# Minibinder notes: Asp23/Gls24 family envelope stress response protein from Curtobacterium

Target, Asp23/Gls24 family protein (possibly one domain of it): MSPRSPRRVRCATAVPRSLHYGVAVPSYRVTLAVGALAAGTTPDAVLPEAARLVAELTVVEAKDVQLLRGVPCAVIRYDAPSDEIAEAVAEHTVDGLAGVVEVRSAAVTRRDGARWTPVR

Starting minibinder, the first "best design so far": SIVSGEYPVGETLKLSNDNWRVRARFNEDSVILLLKKKDKPAILYEYPFKIKKGKKVKASLEIKDGKITFKIEKYSFVFDDNGEFIKQN

Co-folded model of the target and the binder:
């Protein structure tokens, strides 16, 4: 086998409806605690922009705003093939929000059955 | 422009200019490269590479002459101005 090279990552693919069951792509969630808005940013633009940034890399399963311990959070569910890719997606999202809103923290969790397990 | 150093697991090497944001995130068993050109979707690459606990790797990112070069230890990878991988040195 030839020396390894970088492989372009595909976080999700369409699953055929044939007799071949698609391998379930792991589901992740990034919870972004948000702070001060950048000049010219309205509060209602934060969740759509966070979701758009995730969508540049993978499938967004769901998006929501939650108030957690009094802190507003943008919560995005998305597909990734591994914890490492899921964290890279989250980092991309945080970096992309730098001109939009302060991100106080970002927590990535993986869906394990009925539970959400912290990644790292 | 160029950035280089020694990186442990969990750190990210970053380089940007007016057109590009490029990152290499170092994990135990892989490096995740992200190439984001202004006004274009981001592109991810995965390179299998093991970093032993407590160790650092020498790495660099360079953007020059319409190319992006990622080096890690003695390996070198080149990407074009669209973020497409074109060669390994």
């Amino acid at each position: 086998m030839s020396p390894r090279s970088p492989r372009r990552v595909r976080c999700a693919t369409a699953v055929p409806r044939s007799l071949h069951y698609g391998v379930a792509v792991p589901s992740y969630r990034v919870t972004l605690a948000v702070g001060a808005l950048a000049a010219g940013t309205t509060p209602d633009a934060v969740l759509p922009e966070a979701a758009r940034l995730v969508a540049e890399l993978t499938v967004v399963e769901a998006k929501d705003v939650q108030l957690l311990r009094g802190v507003p959070c943008a919560v995005i569910r998305y597909d990734a093939p591994s914890d490492e890719i899921a964290e890279a997606v989250a980092e991309h999202t945080v970096d992309g929000l730098a001109g939009v809103v302060e991100v106080r923290s970002a927590a990535v969790t993986r869906r394990d059955g009925a539970r959400w397990t912290p990644v790292r | 422009s160029i950035v280089s150093g020694e990186y442990p697991v969990g750190e990210t090497l970053k380089l940007s200019n007016d057109n590009w944001r490029v990152r290499a995130r170092f994990n135990e068993d892989s490096v995740i490269l992200l190439l984001k050109k202004k006004d274009k979707p981001a592109i991810l690459y995965e390179y299998p590479f093991k970093i032993k606990k407590g160790k650092k790797v020498k790495a660099s990112l360079e953007i020059k002459d319409g190319k992006i070069t990622f080096k890690i230890e003695k390996y070198s990878f080149v990407f074009d101005d669209n973020g497409e991988f074109i060669k390994q040195n």

The structures and the outcomes on this page are all computed; nothing here is a measured affinity.

## The strand 4–5 loop and the outer positions

The first mutant changes A to L at position 42, in the binder loop just before strand 5, and the calculation strongly disfavors it. The original A42 rests against target L57. The new L42 still does, and it also reaches target H92, while binder R25 gains a contact with target A88. More contact does not help here. A likely reason is size: the site seems to have little room for a longer side chain. A42 stays.

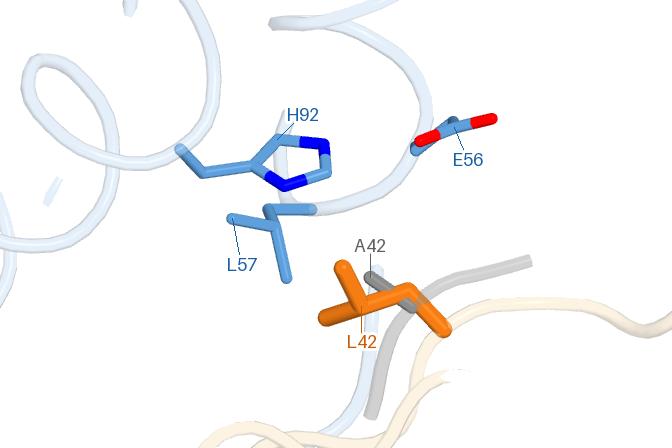
The edit A to L at position 42, with the old side chain in gray, the new one in orange, and target residues E56, L57 and H92 in blue. Here and below, any dashes link polar atoms that lie close in one sampled model; the text goes by what most predictions agree on, which may be fewer bonds.

The next mutant has N to D at position 17, on strand 2, and is predicted to bind about as tightly as the best design so far. Neither N17 nor D17 has a lasting contact with the target, which probably explains the flat result. Elsewhere, binder R25 now touches target E87 and binder K36 forms a salt bridge with target E56, but these additions bring no overall gain. The edit is not carried forward.

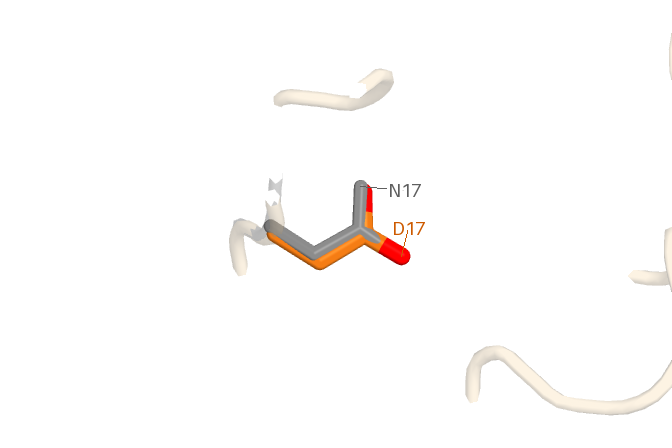
The edit N to D at position 17, where no target residue is close enough to be drawn.

At position 28, in the loop between strands 3 and 4, the edit is E to L, and the calculation sees no real difference. This swaps a charged side chain for a greasy one, yet neither has a lasting contact with the target, and no other contact changes. The position is probably too remote from the target for its chemistry to count. E28 is kept.

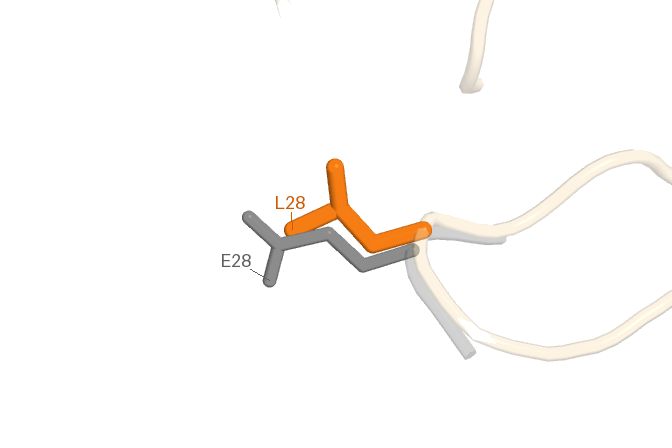
The edit E to L at position 28, where no target residue is close enough to be drawn.

## The C-terminal end and the target's N-terminal loop

E to Y at position 84, in the loop after strand 8, gives a mutant that is predicted to bind much more weakly. In the best design so far, binder E84 forms a salt bridge with target R8. Y84 has no lasting contact with the target, and the whole binder settles in a shifted pose. Binder L44 loses target L57, Y45 loses target R7, and Y47 loses target R4. The simplest inference is that Y has no negative charge to offer the target's arginine. E84 remains.

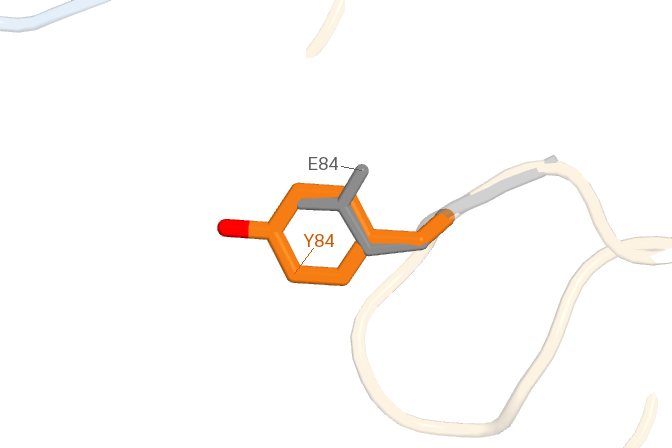
The edit E to Y at position 84, with the old binder laid onto the new pose and no target residue close enough to be drawn.

The edit F to Y at position 77, on strand 8, is disfavored by the calculation. F77 lies against target P6. Y77 keeps that contact, adds one with target P3, and forms a hydrogen bond to the backbone of P3. Binder Y47 and F49 also reach P3, and binder R21 gains a salt bridge with target D95. On the other side of the ledger, Y45 loses target R7 and Y47 loses target R4. Gains and losses are mixed, so the contacts do not really explain the result. F77 is retained.

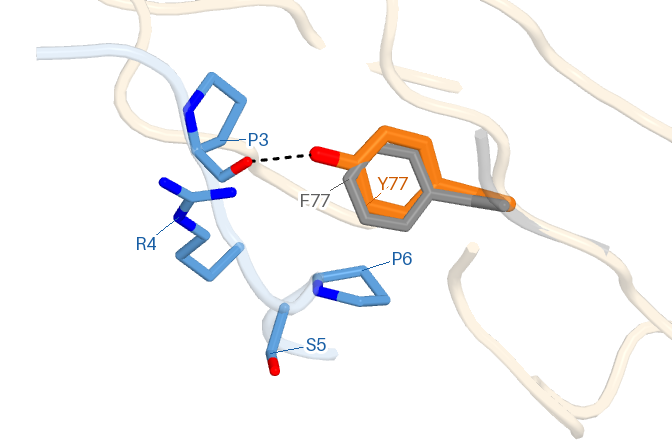
The edit F to Y at position 77, shown with target residues P3, R4, S5 and P6.

## The strands facing the target's acidic helices

With T to R at position 12, on strand 2, the mutant comes out level with the best design so far. T12 touches target E91 and hydrogen-bonds to it; R12 replaces this with a salt bridge to the same residue. Binder R23 also pairs with target E91, and R25 touches target E87. Meanwhile binder I32 loses its contacts with target E84 and A88. The added charge pairing may simply be offset by that lost packing. T12 stays in place.

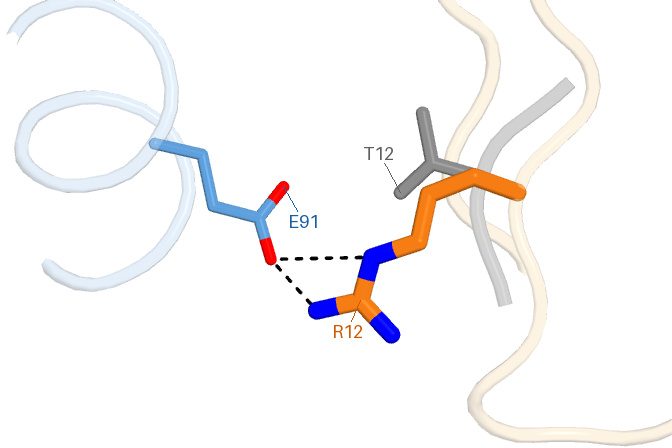
The edit T to R at position 12, shown with target residue E91.

S to V at position 30, on strand 4, is favored by the calculation, and the mutant becomes the best design so far. S30 only grazes target E84, whereas V30 sits firmly against it. Binder E46 also gains a contact with target V9. V is larger and less polar than S, so it can probably cover more of the target's side chain, even though that side chain ends in a charge. V30 is present in every mutant from here on.

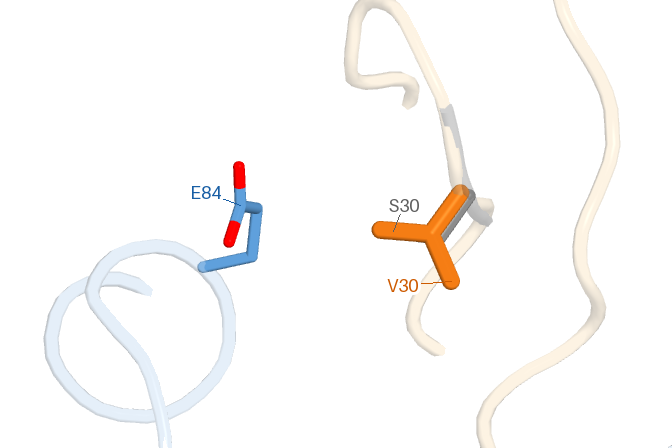
The edit S to V at position 30, shown with target residue E84.

R to L at position 25, on strand 3, produces a mutant that is predicted to bind far more weakly. R25 forms salt bridges with target E87 and E91, although it also sits near the like-charged target R120. With L25 the model finds no pose it can trust, so there are no new contacts worth describing. The loss fits the chemistry: L cannot pair with the two acids. R25 is kept.

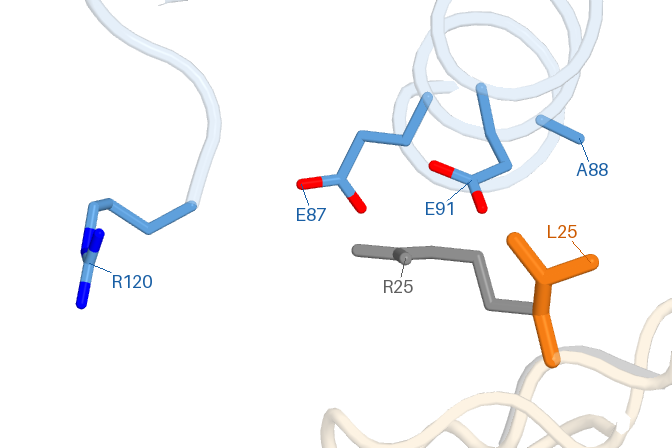
The edit R to L at position 25, shown with target residues E87, A88, E91 and R120.

## Strand 5, the C-terminal loop and strand 2

The edit I to Q at position 43, on strand 5, leaves the prediction essentially unchanged. Both I43 and Q43 lie against target R8, and the only other difference is that binder Y47 no longer touches target S5. Q is polar but still long enough to cover the arginine, which may be why the swap is tolerated. I43 stays in the best design so far.

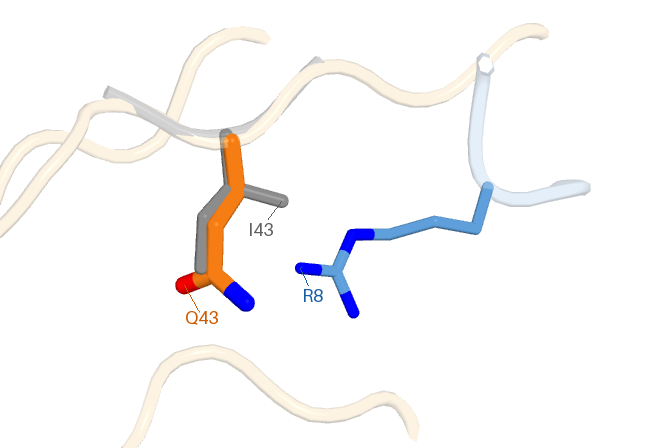
The edit I to Q at position 43, shown with target residue R8.

F to L at position 85, in the loop after strand 8, is also neutral by the calculation. F85 packs against target S5 and P6, while the smaller L85 just brushes them. At the same time, binder Q88 gains a hydrogen bond to target S5. That new bond may make up for the thinner packing, though the contacts alone cannot prove it. F85 is not replaced.

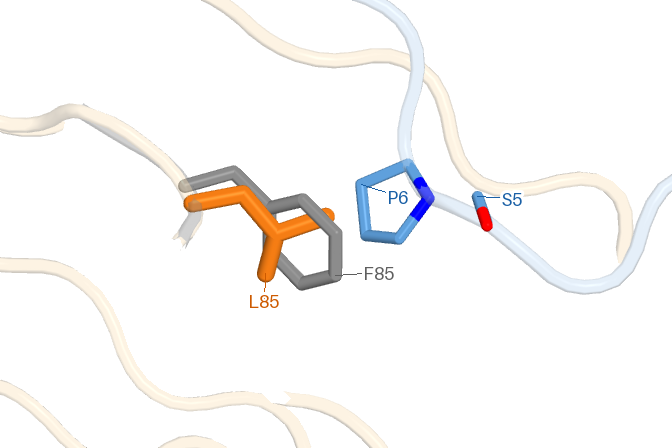
The edit F to L at position 85, shown with target residues S5 and P6.

Two edits come together in the next mutant: T to S at position 12, on strand 2, and I to V at position 68, on strand 7. The pair is predicted to bind more tightly and becomes the best design so far. S12 keeps the hydrogen bond to target E91 but gives up the packing T12 had there. Position 68 has no lasting contact with the target before or after, and binder R21 gains a contact with target D95. Nothing here separates the two edits, so neither can claim the improvement. Both are carried forward.

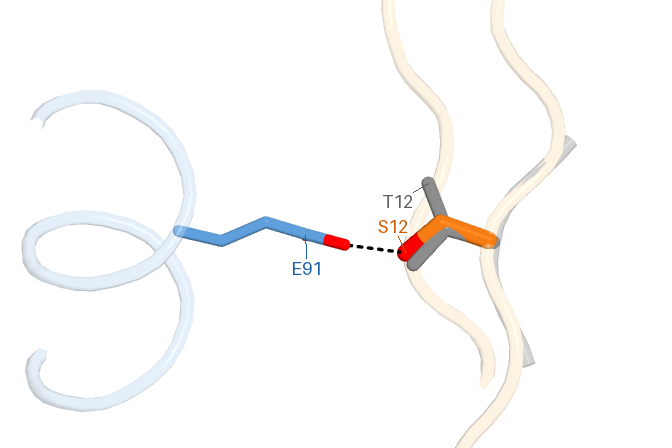
The edit T to S at position 12, shown with target residue E91.

I to V at position 43, back on strand 5, makes no meaningful difference to the prediction. V43 rests on target R8 just as I43 does. Binder E46 gains a salt bridge with target R7, and R21 loses its contact with target D95. With Q also neutral here, the position appears to accept different side chains as long as they still cover R8. I43 is kept.

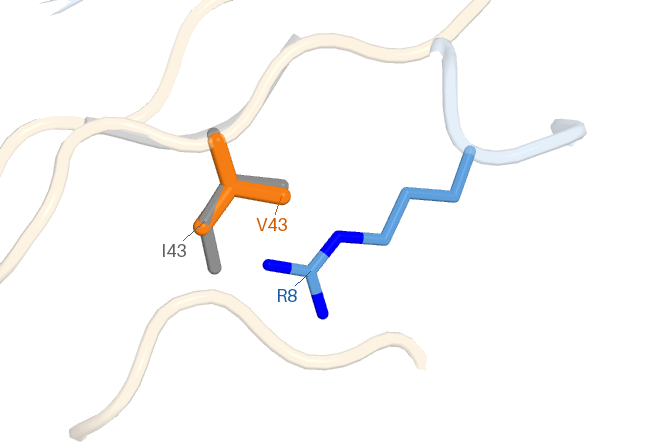
The edit I to V at position 43, shown with target residue R8.

Another double mutant combines F to V at position 79, on strand 8, with E to Q at position 84, in the loop that follows. It is predicted to bind more weakly. F79 packs on target P6, and V79 no longer reaches it. E84 pairs with target R8, and the uncharged Q84 makes no lasting contact. The backbone of binder F85 gains a hydrogen bond to target S5, but its packing there is lost, as is R21's contact with target D95. Lost aromatic packing and lost charge could both contribute, and this mutant cannot divide the blame. Neither edit is kept.

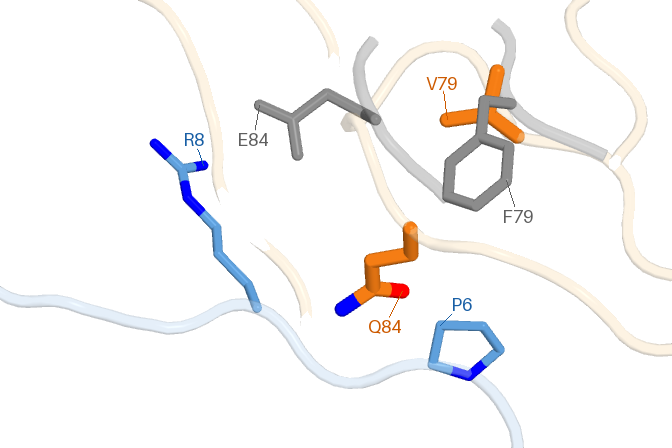
The edits F to V at position 79 and E to Q at position 84, shown with target residues P6 and R8.

## The strand 3 arginines and the center of strand 5

R to I at position 23 and R to D at position 25, both on strand 3, are made together, and the calculation disfavors the result by a wide margin. R23 pairs with target E91 and D95, and R25 with target E87 and E91. In a shifted pose, I23 touches target E84 and I85, while D25 touches I85 and hydrogen-bonds to target S82. Binder K14 and R21 find new acidic partners in target E84 and E91, but S12 loses its hydrogen bond to E91 and N27 its contact with E84. Removing two positive charges from an acidic surface, and adding a negative one, probably explains the drop, though the two shares are unknown. Both arginines stay.

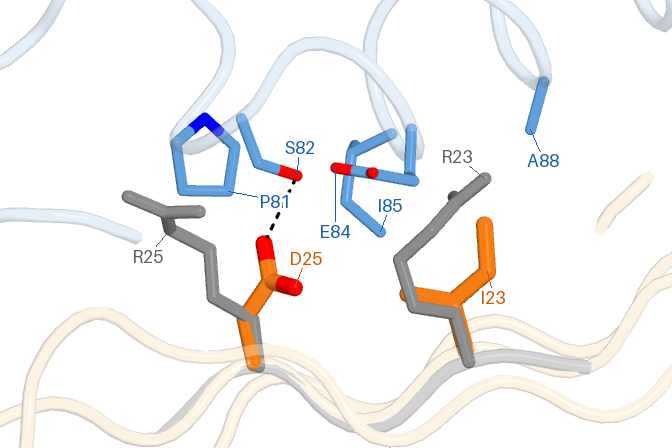
The edits R to I at position 23 and R to D at position 25, with the old binder laid onto the new pose and target residues P81, S82, E84, I85 and A88.

L to E at position 44, on strand 5, gives a mutant that is predicted to bind far more weakly. L44 packs its side chain on target V9 and L57, and its backbone hydrogen-bonds with the backbone of V9. For E44 the model offers no dependable pose, so its contacts cannot be read. A charged side chain is a poor match for two greasy neighbors, which is the likely problem. L44 is retained.

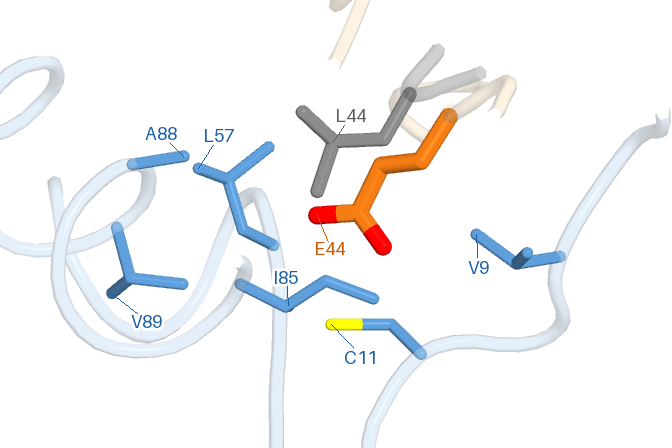
The edit L to E at position 44, shown with target residues V9, C11, L57, I85, A88 and V89.

## Strand 2, the strand 3–4 loop and position 21

S to Q at position 12, on strand 2, is disfavored by the calculation. S12 hydrogen-bonds to target E91, but Q12 only skims it. Several contacts are exchanged elsewhere: K36 pairs with target E56, A42 touches H92 and L44 touches A88, while R23 loses D95, I32 loses A88 and L34 loses L57. The lost polar link to E91 is a plausible cause, since T, R and S all keep one. S12 remains.

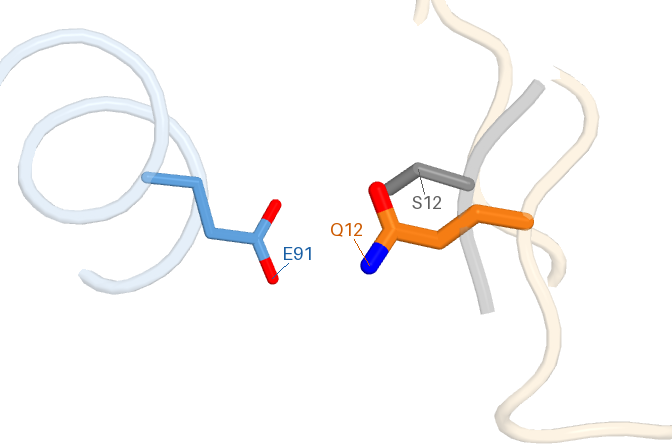
The edit S to Q at position 12, shown with target residue E91.

The edit N to D at position 27, in the loop after strand 3, is predicted to weaken binding sharply. N27 and D27 both lie against target E84, so the contact survives while its character changes. Binder S12 also loses its hydrogen bond to target E91, R23 its contact with D95, and L34 its contact with L57. K36 pairs with target E56 and R25 touches E91, without rescuing the mutant. Like charges repel, and a negative D beside a negative E is the probable fault. N27 is kept.

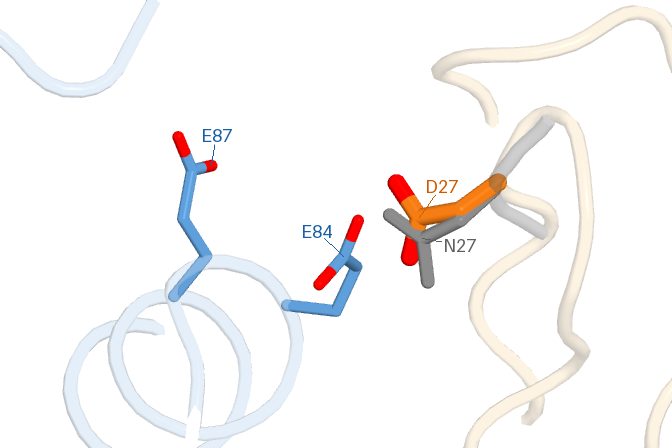
The edit N to D at position 27, shown with target residues E84 and E87.

R to E at position 21, on strand 3, is favored by the calculation, and this mutant becomes the best design so far. R21 touches target D95 and forms a salt bridge with it; E21 has no lasting contact with the target. Binder K14, which already pairs with D95, now also pairs with target E91, and R25 gains a contact with target A88. Those gains may compensate for the lost pairing, but the contacts do not fully explain why a negative charge does better here. E21 is carried forward.

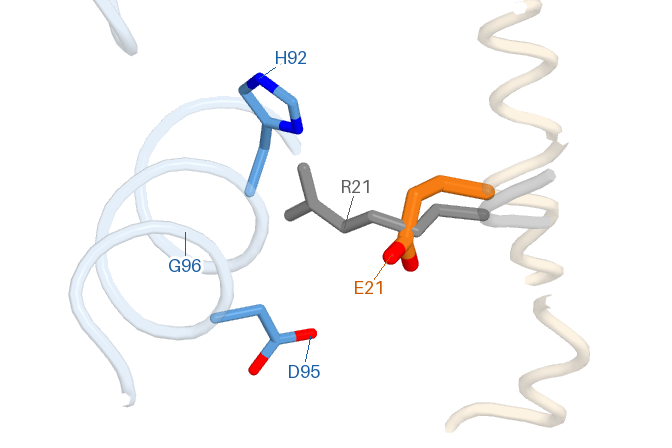
The edit R to E at position 21, shown with target residues H92, D95 and G96.

A to Y at position 42, in the loop before strand 5, is predicted to bind more weakly. A42 only brushes target E56 and L57. Y42 packs on both and on target H92 as well, but binder L44 loses its contact with L57. As with L at this position, extra contact comes with a worse prediction, which again suggests that a large side chain fits poorly. A42 stays.

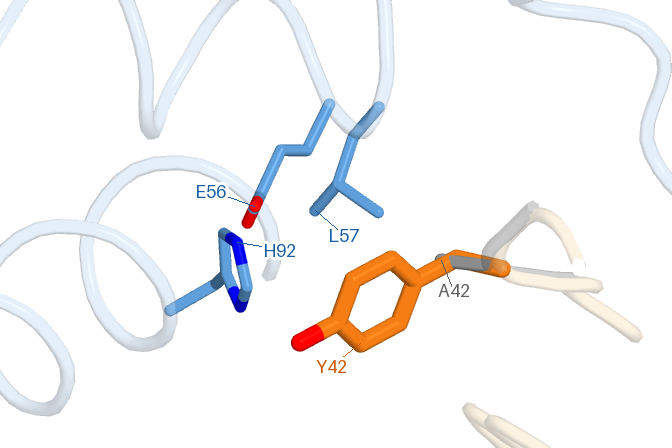
The edit A to Y at position 42, shown with target residues E56, L57 and H92.

## The final interface and what this target wants

The overall best is the mutant carrying S12, E21, V30 and V68, and it is predicted to bind much more tightly than the starting design.

Final design: SIVSGEYPVGESLKLSNDNWEVRARFNEDVVILLLKKKDKPAILYEYPFKIKKGKKVKASLEIKDGKVTFKIEKYSFVFDDNGEFIKQN

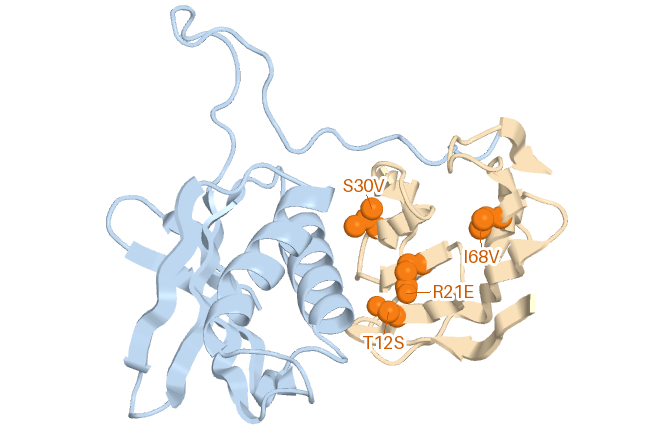
The whole final complex, with the target in pale blue, the binder in pale orange, and the side chains that differ from the start as orange spheres.

The predictions favor a binder that answers the target's acidic helices with positive charge in the right places. R25 is the clearest case, facing target E87 and E91: losing it alone is very costly. R23 and K14 also pair with acids there, but R23 is only tested together with R25, and K14 is never changed. Positive charge is not wanted everywhere, since E is preferred over R at position 21. Position 27 should stay uncharged, because D beside target E84 is heavily penalized. Position 12 does best with a small polar side chain that holds on to target E91, although the gain with S arrives together with V68.

The greasy contacts need matching side chains. L44 should stay nonpolar against target V9 and L57, and V30 is preferred over S beside target E84. A42 should stay small, since both L and Y do worse.

Toward the target's N-terminal loop, F77 is preferred over Y against target P6. F79 packs on the same proline, but its value is untested on its own. E84 of the binder should keep its negative charge for target R8: Y is strongly disfavored, and Q does worse in company with the F79 edit. Positions 43 and 85 are more forgiving, as are 17 and 28, which lie away from the contacts. Changes there are better chosen for other reasons than for tighter predicted binding.